Swaps in a nanobody against an ArsR/SmtB family transcription factor

The target was an ArsR/SmtB family transcription factor from Ktedonobacter: VPSAYVWPRLHIIFEEDMLVALVYSIQQFQEEGSAPVPPERLLKLLRAAGDMTRLQILQLLSQRPRSTREIAGILNLTEAGISKHLKLLQDAGFVCPERSSYYVLYQSQREPLAEITRGLERLF

The starting binder was this nanobody, numbered sequentially along its chain: QVQLVESGGGLVQAGGSLRLSCAASGFTSDNYIIWWYRQAPGKEREWVAAIAYKPDGPWYADSVKGRFTISRDNAKNTVYLQMNSLKPEDTAVYYCNVKEYLPGGGIESYWGQGTQVTVSA

A model of the two together, with the target as the first chain:
């Protein structure tokens, strides 16, 4: 089984077998008080936030929930374009639409910002 | 002409409750959202809760979820903000705001005069 789905240290140990991967995972839980942010998760968050338009969207949503139409009007962009950006942000967890809403308002989420901070600080 | 009148503010001890009212009239359609905002001294105005005329919402800021409840009484054209478990940091002037969504994509925004809420330690 490839080690691409597990942290790099397990990749090295994996060259012996599946059993080695299980033992390493148990060891890691015992040695660390909390799980680090996985590299793929950190990269996904950075890619989602690493765009001028998406940063502008996040800034607008930090002020209050807003609809796609409202964001498009403020930024002078199309609703379709903003909708694509919102989907990328939503897939990464930065925003959440309010369900069962005639007015689909997006609300920003704070947890991904904390994840980025923790992830970057542990790399350096 | 849209008109908004807030009431129900006052002085309350921490842990107490208040109910704010926003009487709203003069809309040209039913395509609007009513918001409560607050502004503490020296700070920027921030949203607190919102409710649509249509059966949408309510929406709450994270700082008030579980403590505040927004509701409406269609017969009285009035929106309420029930504020429970009040904290000194809830001290602010509370404003009612209406955002009316126009055909063609525009938004009109109307503000009330505000009502003072003071929460003593």
């Amino acid at each position: 089984v490839p080690s691409a789905y597990v942290w790099p240290r397990l990749h090295i140990i994996f060259e012996e077998d599946m059993l080695v991967a299980l033992v390493y995972s148990i060891q890691q839980f015992q040695e660390e008080g909390s799980a680090p942010v996985p590299p793929e998760r950190l990269l996904k968050l950075l890619r989602a936030a690493g765009d001028m338009t998406r940063l502008q969207i996040l800034q607008l949503l930090s002020q209050r929930p807003r609809s796609t139409r409202e964001i498009a009007g403020i930024l002078n962009l199309t609703e379709a374009g903003i909708s694509k950006h919102l989907k990328l942000l939503q897939d990464a967890g930065f925003v959440c639409p309010e369900r069962s809403s005639y007015y689909v308002l997006y609300q920003s989420q704070r947890e991904p910002l904390a994840e980025i901070t923790r992830g970057l600080e542990r790399l350096f | 002409q849209v008109q908004l009148v807030e009431s129900g503010g006052g002085l309350v001890q921490a842990g107490g409750s208040l109910r704010l009212s926003c009487a709203a009239s003069g809309f040209t359609s039913d395509n609007y959202i009513i918001w409560w905002y607050r502004q503490a001294p020296g700070k920027e105005r921030e949203w607190v809760a919102a409710i649509a005329y249509k059966p949408d919402g309510p929406w709450y800021a994270d700082s008030v979820k579980g403590r505040f409840t927004i509701s409406r009484d269609n017969a009285k054209n009035t929106v309420y903000l029930q504020m429970n478990s009040l904290k000194p940091e809830d001290t602010a002037v509370y404003y009612c705001n209406v955002k009316e969504y126009l055909p063609g994509g525009g938004i009109e925004s109307y503000w009330g005069q505000g009502t003072q809420v003071t929460v003593s330690a």

All structures and effects on binding described here were predicted by computer, and none was measured.

The first step combined two binder swaps, P55D in CDR2 and K99T in CDR3. P55 had no stable contact, while K99 lay against the target's R64, one positive charge beside another. Predicted affinity rose, and the variant became the incumbent, the design on which further swaps were made. T99 only grazed R64, which gained a hydrogen bond from binder Y37, and D55 found no steady partner. Relief of charge repulsion was a likely cause, although the swaps were not tested separately.

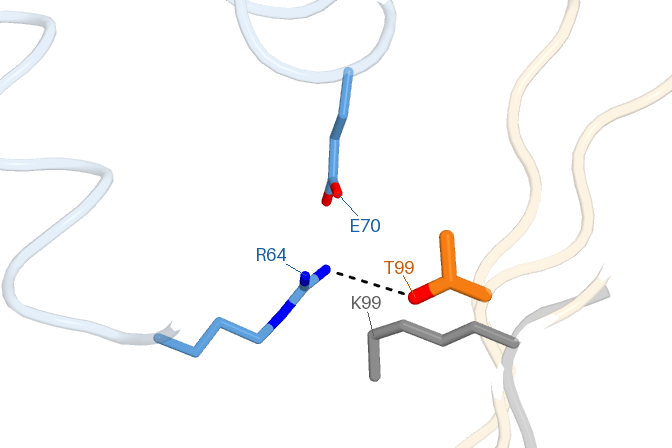
K99T beside target R64 and E70, with the old side chain in gray, the new one in orange and target residues in blue. Each close-up shows one of several predicted models, with close polar atoms joined by dashes; the text follows the consensus of the predictions, so the two can differ.

Next came Y32A and G105Y. In CDR1, the backbone of Y32 was hydrogen-bonded to target Y103, and in CDR3, G105 brushed target R69. Predicted affinity fell sharply, and the incumbent stayed. The variant could not be placed reliably on the target. Removing an aromatic ring or replacing a flexible glycine may have reshaped either loop.

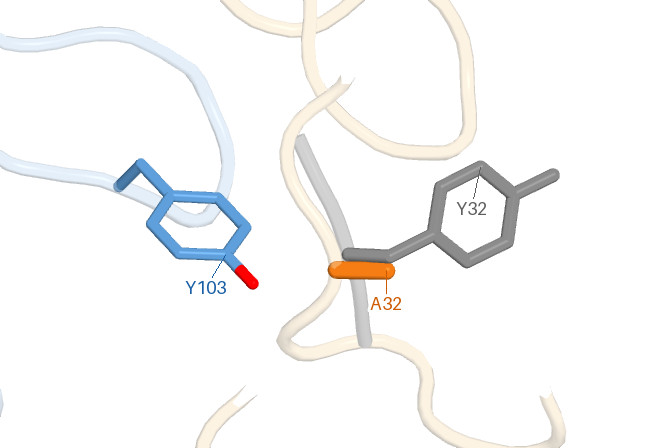
Y32A beside target Y103.

The third step made the single swap I107T, at a CDR3 residue that rested against target E70. This time predicted affinity rose, and the threonine was kept. It preserved the contact with E70, and binder Y101 now leaned on that glutamate too. A smaller, polar side chain probably suited the charged neighbor better than a purely hydrocarbon one.

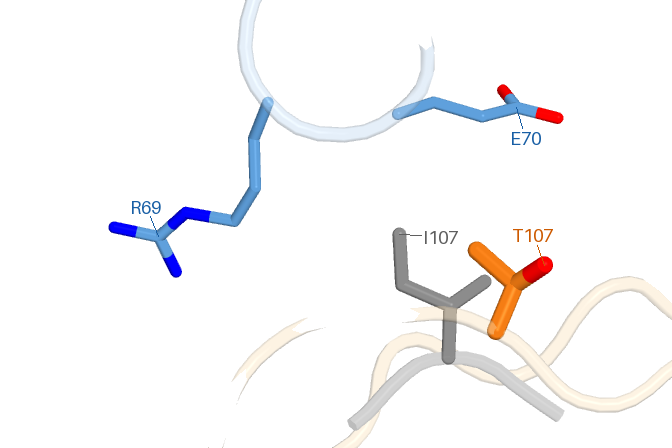
I107T with target R69 and E70.

I33P and G57N followed. Binder I33 sat against target Y103 and L105, while G57 lightly touched target S100. A large fall in predicted affinity ruled the pair out. No dependable binding geometry emerged. Proline, which restricts the backbone and lacks an amide hydrogen, might have distorted the end of CDR1, but the loss of glycine could also have mattered.

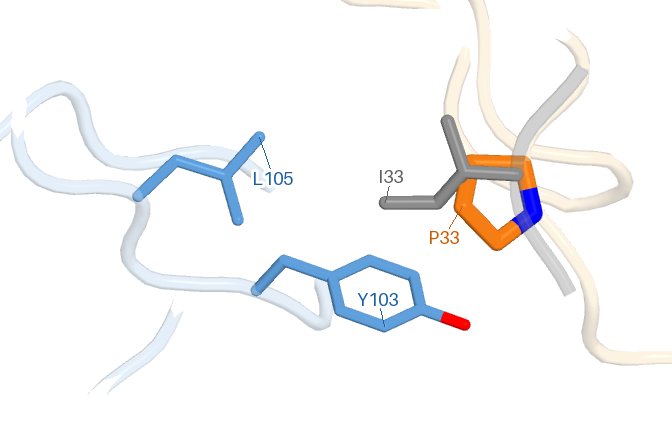
I33P with target Y103 and L105, the variant superimposed on the earlier design's pose.

In the fifth step, K54I replaced a CDR2 lysine that only skimmed target Y102. Predicted affinity fell, so the lysine remained. The isoleucine nestled against target Y102 and Y103, and binder D56 gained hydrogen bonds, but binder Y32 lost its backbone bond to Y103 and binder W59 left target S100. The added packing apparently did not repay those losses or the removal of the charge.

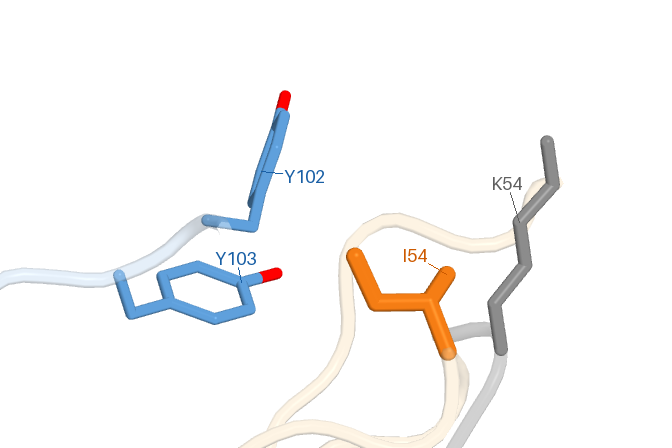
K54I beside target Y102 and Y103.

D30S was then paired with A52S. Both binder positions faced target Y103, D30 at the edge of contact and A52 directly against it. Predicted affinity fell steeply, and neither swap was kept. The modelled complex was too uncertain to interpret. One possibility was that a hydroxyl at position 52 fitted poorly where a methyl group had met the tyrosine.

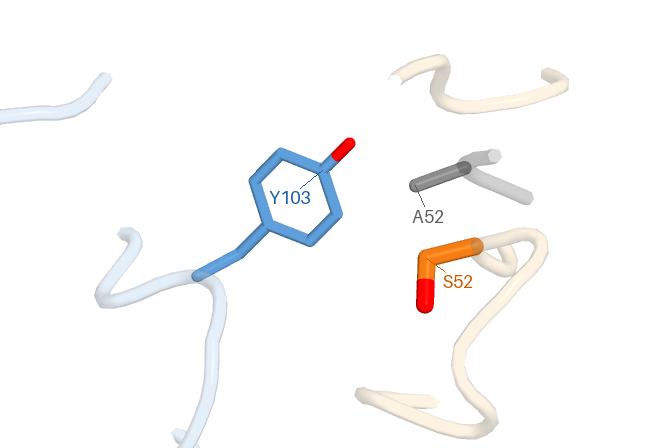
A52S next to target Y103.

The seventh step introduced G57L and T107R, where the glycine had grazed target S100 and the threonine had rested on target E70. The incumbent survived, as predicted affinity fell far below it. There was no trustworthy pose to inspect. Arginine might have paired with E70, but that surface also carried arginines, including target R64. Repulsion there or crowding by the leucine could have been responsible.

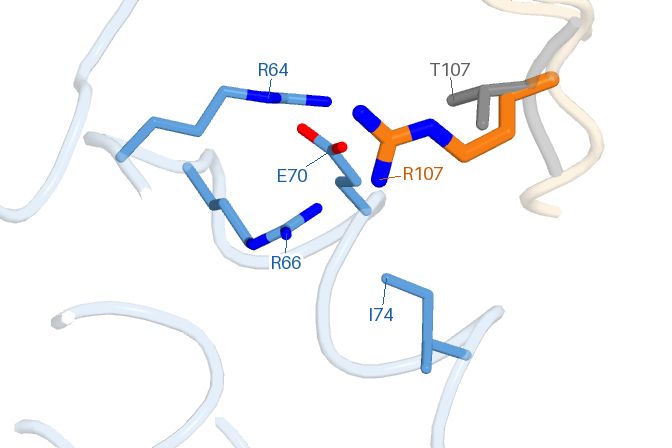
T107R among target R64, R66, E70 and I74, the variant superimposed on the earlier design's pose.

I33V and T99K came next. The first shortened the side chain lying on target Y103 and L105, and the second restored lysine where threonine had brushed target R64 and E70. Predicted affinity fell a long way, and both were discarded. The binder found no well-defined position. Renewed repulsion from R64 would agree with the first step, though poorer packing by valine may have contributed.

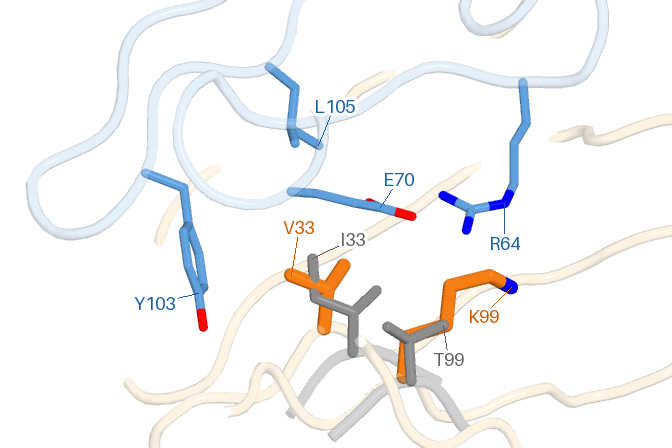
T99K and I33V with target R64, E70, Y103 and L105.

The ninth step joined N31M to T107I. Binder N31 was hydrogen-bonded to target Y103, and T107 lay against target E70. The result was a large fall in predicted affinity, leaving the incumbent in place. Methionine touched Y103 without the hydrogen bond. Isoleucine still met E70, but binder Y101 gave up its bond and packing there for target S67 and R69. Reversing the third step probably explained part of the cost, and the lost asparagine bond may have added to it.

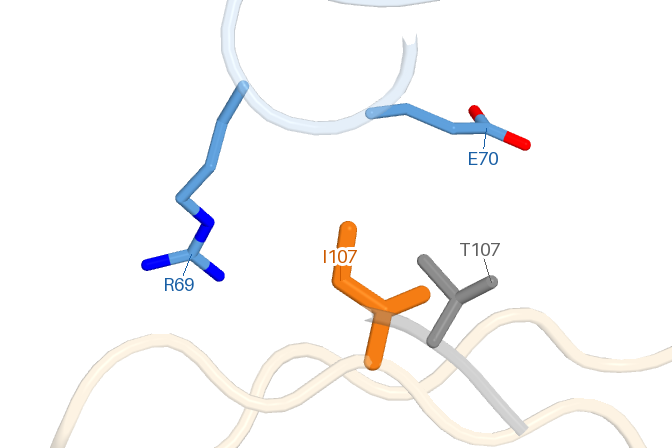
T107I with target R69 and E70.

I33S and Y101T each put a small polar residue in place of a larger one. I33 had contacted target Y103 and L105, while binder Y101 had lain against target Y103 and E70, hydrogen-bonding to the latter. Predicted affinity fell heavily, and the pair was dropped. No reliable complex was obtained, plausibly because both swaps stripped nonpolar surface from around Y103.

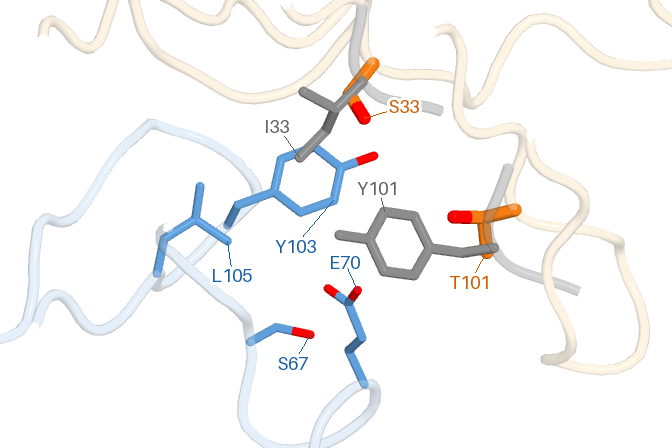
Y101T and I33S with target S67, E70, Y103 and L105, the variant superimposed on the earlier design's pose.

The eleventh step, K54H, returned to the lysine at the fringe of target Y102. Predicted affinity fell, and lysine was retained. Histidine made no lasting contact, so the contacts explained little. Together with K54I, the result suggested that the length or charge of lysine was useful here.

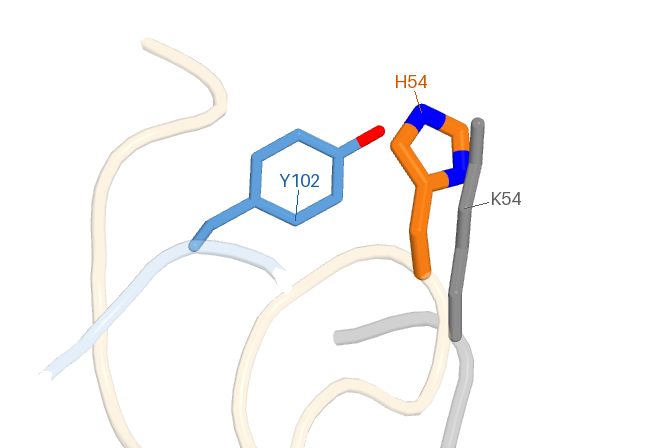
K54H near target Y102.

D30Y in CDR1 was then tried with P103G in CDR3. D30 had only grazed target Y103, and the binder's P103 had no stable partner. With these swaps predicted affinity rose, giving a new incumbent. Neither new residue touched the target steadily. Elsewhere, binder D56 gained a hydrogen bond to target S101, and binder Y101 lost its bond to target E70. The contacts did not account for the gain, which may have come from altered loop shape.

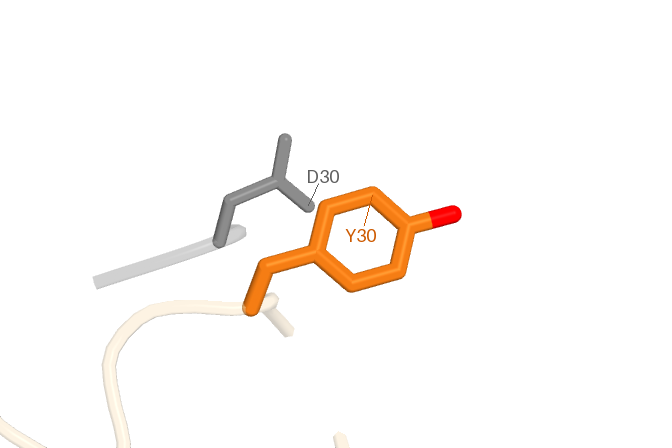
D30Y, with no target residue near enough to be drawn.

The thirteenth step combined I33L and K54I. I33 still lay on target Y103 and L105, while K54 now had no persistent contact. Predicted affinity fell sharply, and the variant was set aside. Leucine reached Y103 but not L105, and I54 met target Y102 and Y103. As in the fifth step, binder Y32 and W59 lost their respective contacts with target Y103 and S100, making K54I a likely contributor.

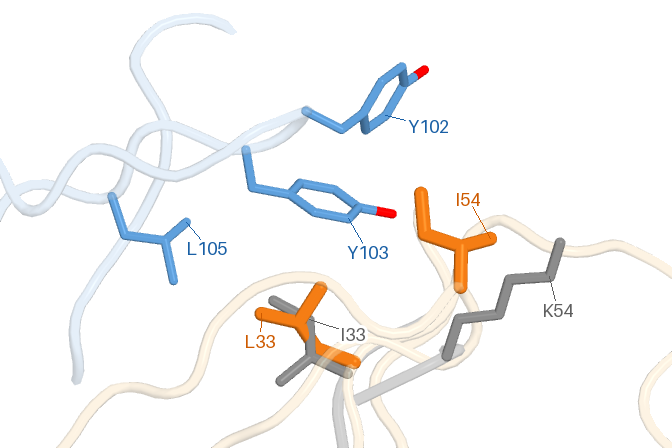
I33L and K54I with target Y102, Y103 and L105.

I33L was next paired with P58T, changing the same neighbor of target Y103 and L105 along with a CDR2 proline that had no steady contact. Predicted affinity rose, and both swaps entered the incumbent. L33 again touched only Y103, but binder K54 now lay along target Y102 and Y103, and binder D55 replaced D56 in hydrogen-bonding to target S100. Removing proline may have let CDR2 settle differently. Leucine was evidently tolerated, though not shown to help by itself.

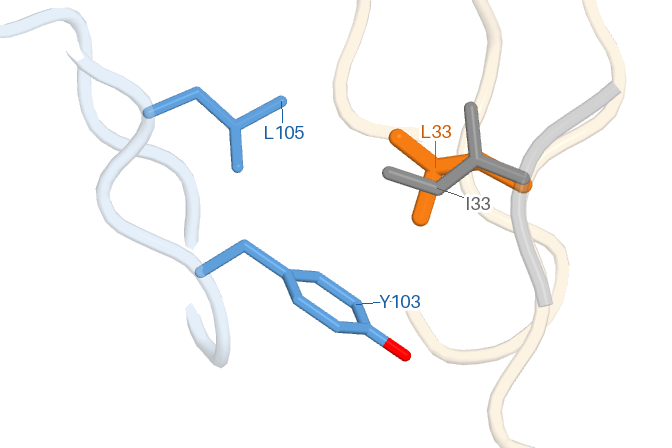
I33L with target Y103 and L105.

The fifteenth step changed adjacent CDR1 residues, with Y30W and N31L. Y30 was marginally in contact with target Y103, and N31 was hydrogen-bonded to it. A steep fall in predicted affinity left the incumbent unchanged. Both new residues merely brushed Y103, while binder Y101 came away from it and binder T107 from target E70. As in the ninth step, losing the asparagine's bond was a plausible cause, but it was not isolated.

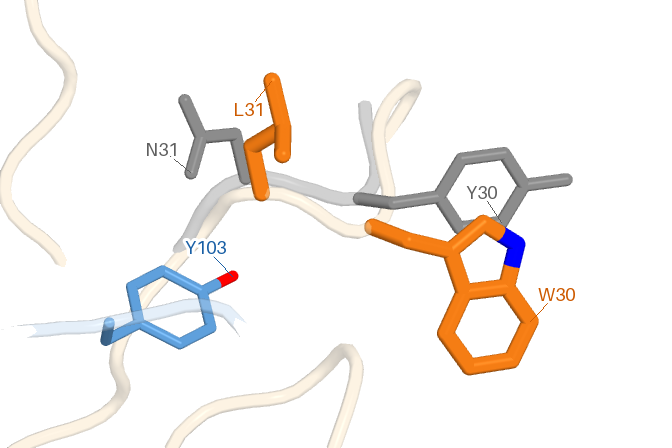
N31L and Y30W beside target Y103.

T107G then removed the side chain that rested on target E70. Predicted affinity fell, and threonine stayed. Glycine made no stable contact, and binder L33 lost target Y103, although binder Y101 picked up target S67 and L105. Since threonine had also outperformed isoleucine, this position seemed to favor a small polar side chain that could still reach the glutamate.

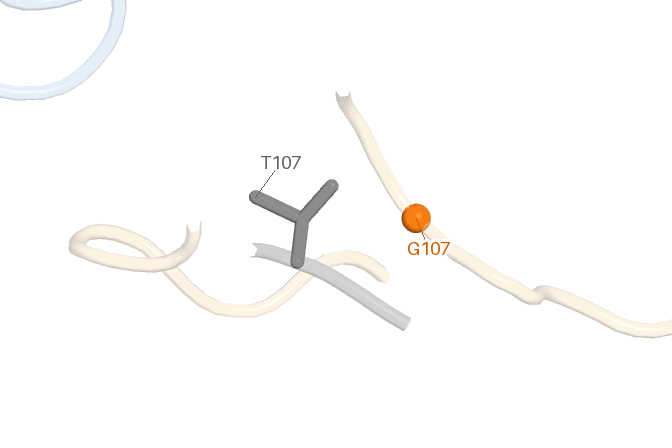
T107G, with the old binder superimposed on the new pose and no target residue near enough to be drawn.

The seventeenth step made D55N and T99Q. By now D55 was hydrogen-bonded to target S100 and to the backbone of target S101 and Y102, while T99 skimmed target R64. Predicted affinity fell greatly, and the swaps were rejected. The binder shifted on the target. Q99 formed a hydrogen bond to R64, but N55 kept only a contact with target Y103. A carboxylate can accept bonds from several backbone amides at once, and neutral asparagine probably could not fill that role.

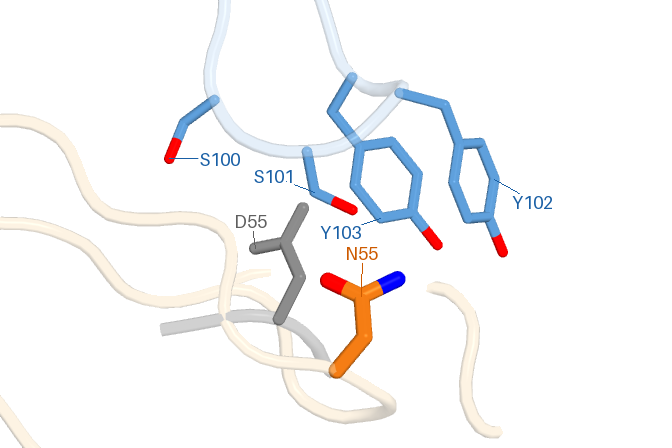
D55N with target S100, S101, Y102 and Y103.

Y32R and G57A altered two binder residues in light contact, Y32 with target Y103 and G57 with target S100. Predicted affinity fell by a wide margin, and the incumbent held. R32 still only grazed Y103, while A57 pressed on S100. Binder K54 and D55 lost their packing against Y103, and the salt bridge from binder K65 to target E98 disappeared. Even a methyl group at position 57 may have displaced CDR2, though the arginine could have shared the blame.

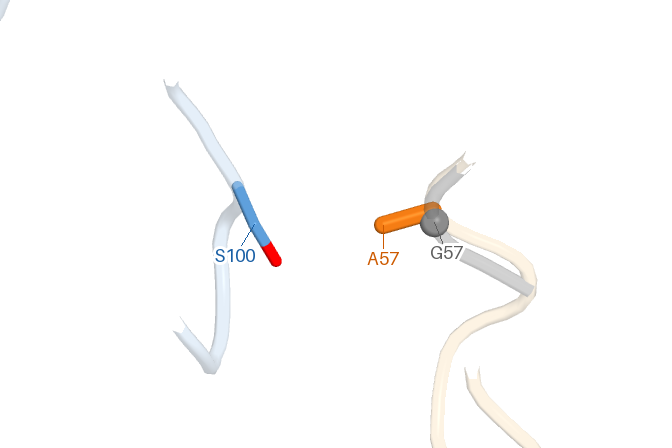
G57A beside target S100, with the old binder superimposed on the new pose.

The best design overall was the incumbent from the fourteenth step, with predicted affinity far above that of the start and a confidently modelled interface. It carried D30Y, I33L, P55D, P58T, K99T, P103G and I107T: QVQLVESGGGLVQAGGSLRLSCAASGFTSYNYLIWWYRQAPGKEREWVAAIAYKDDGTWYADSVKGRFTISRDNAKNTVYLQMNSLKPEDTAVYYCNVTEYLGGGGTESYWGQGTQVTVSA

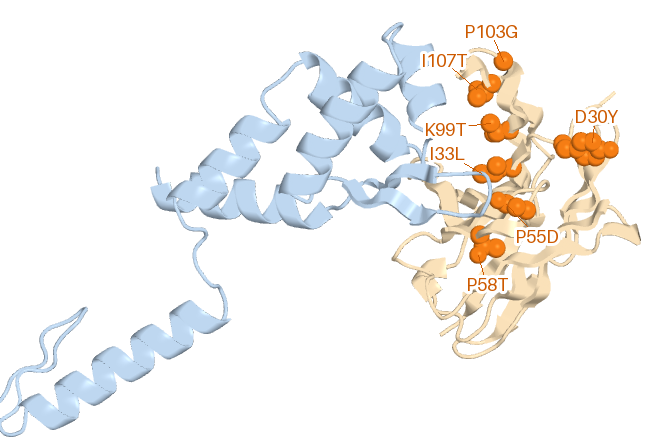
The whole final complex, with the target in pale blue, the binder in pale orange and side chains that differ from the start as orange spheres.

The predictions favored a binder that enclosed the target loop from S100 to Y103. Target Y103 took a hydrogen bond from binder N31 and was surrounded by an aliphatic residue at binder position 33, the small A52, the long K54 and the aromatic W59 and Y101. An aspartate at binder position 55 held the loop's backbone. Alongside, the binder's W35 and W47 covered target R64 and P65, the backbone of its Y60 bonded to target Q107, and its K65 paired with target E98. Near target R64 and E70, the preferred designs had small, neutral, polar threonines at binder positions 99 and 107.

The predictions argued against isoleucine or histidine at binder position 54, and against isoleucine or glycine at 107. Less directly, because the evidence came from paired swaps, they disfavored positive charge at 99 or 107, hydrophobic replacements for N31, smaller residues at 33, loss of Y32 or of the charge at 55, and side chains in place of G57.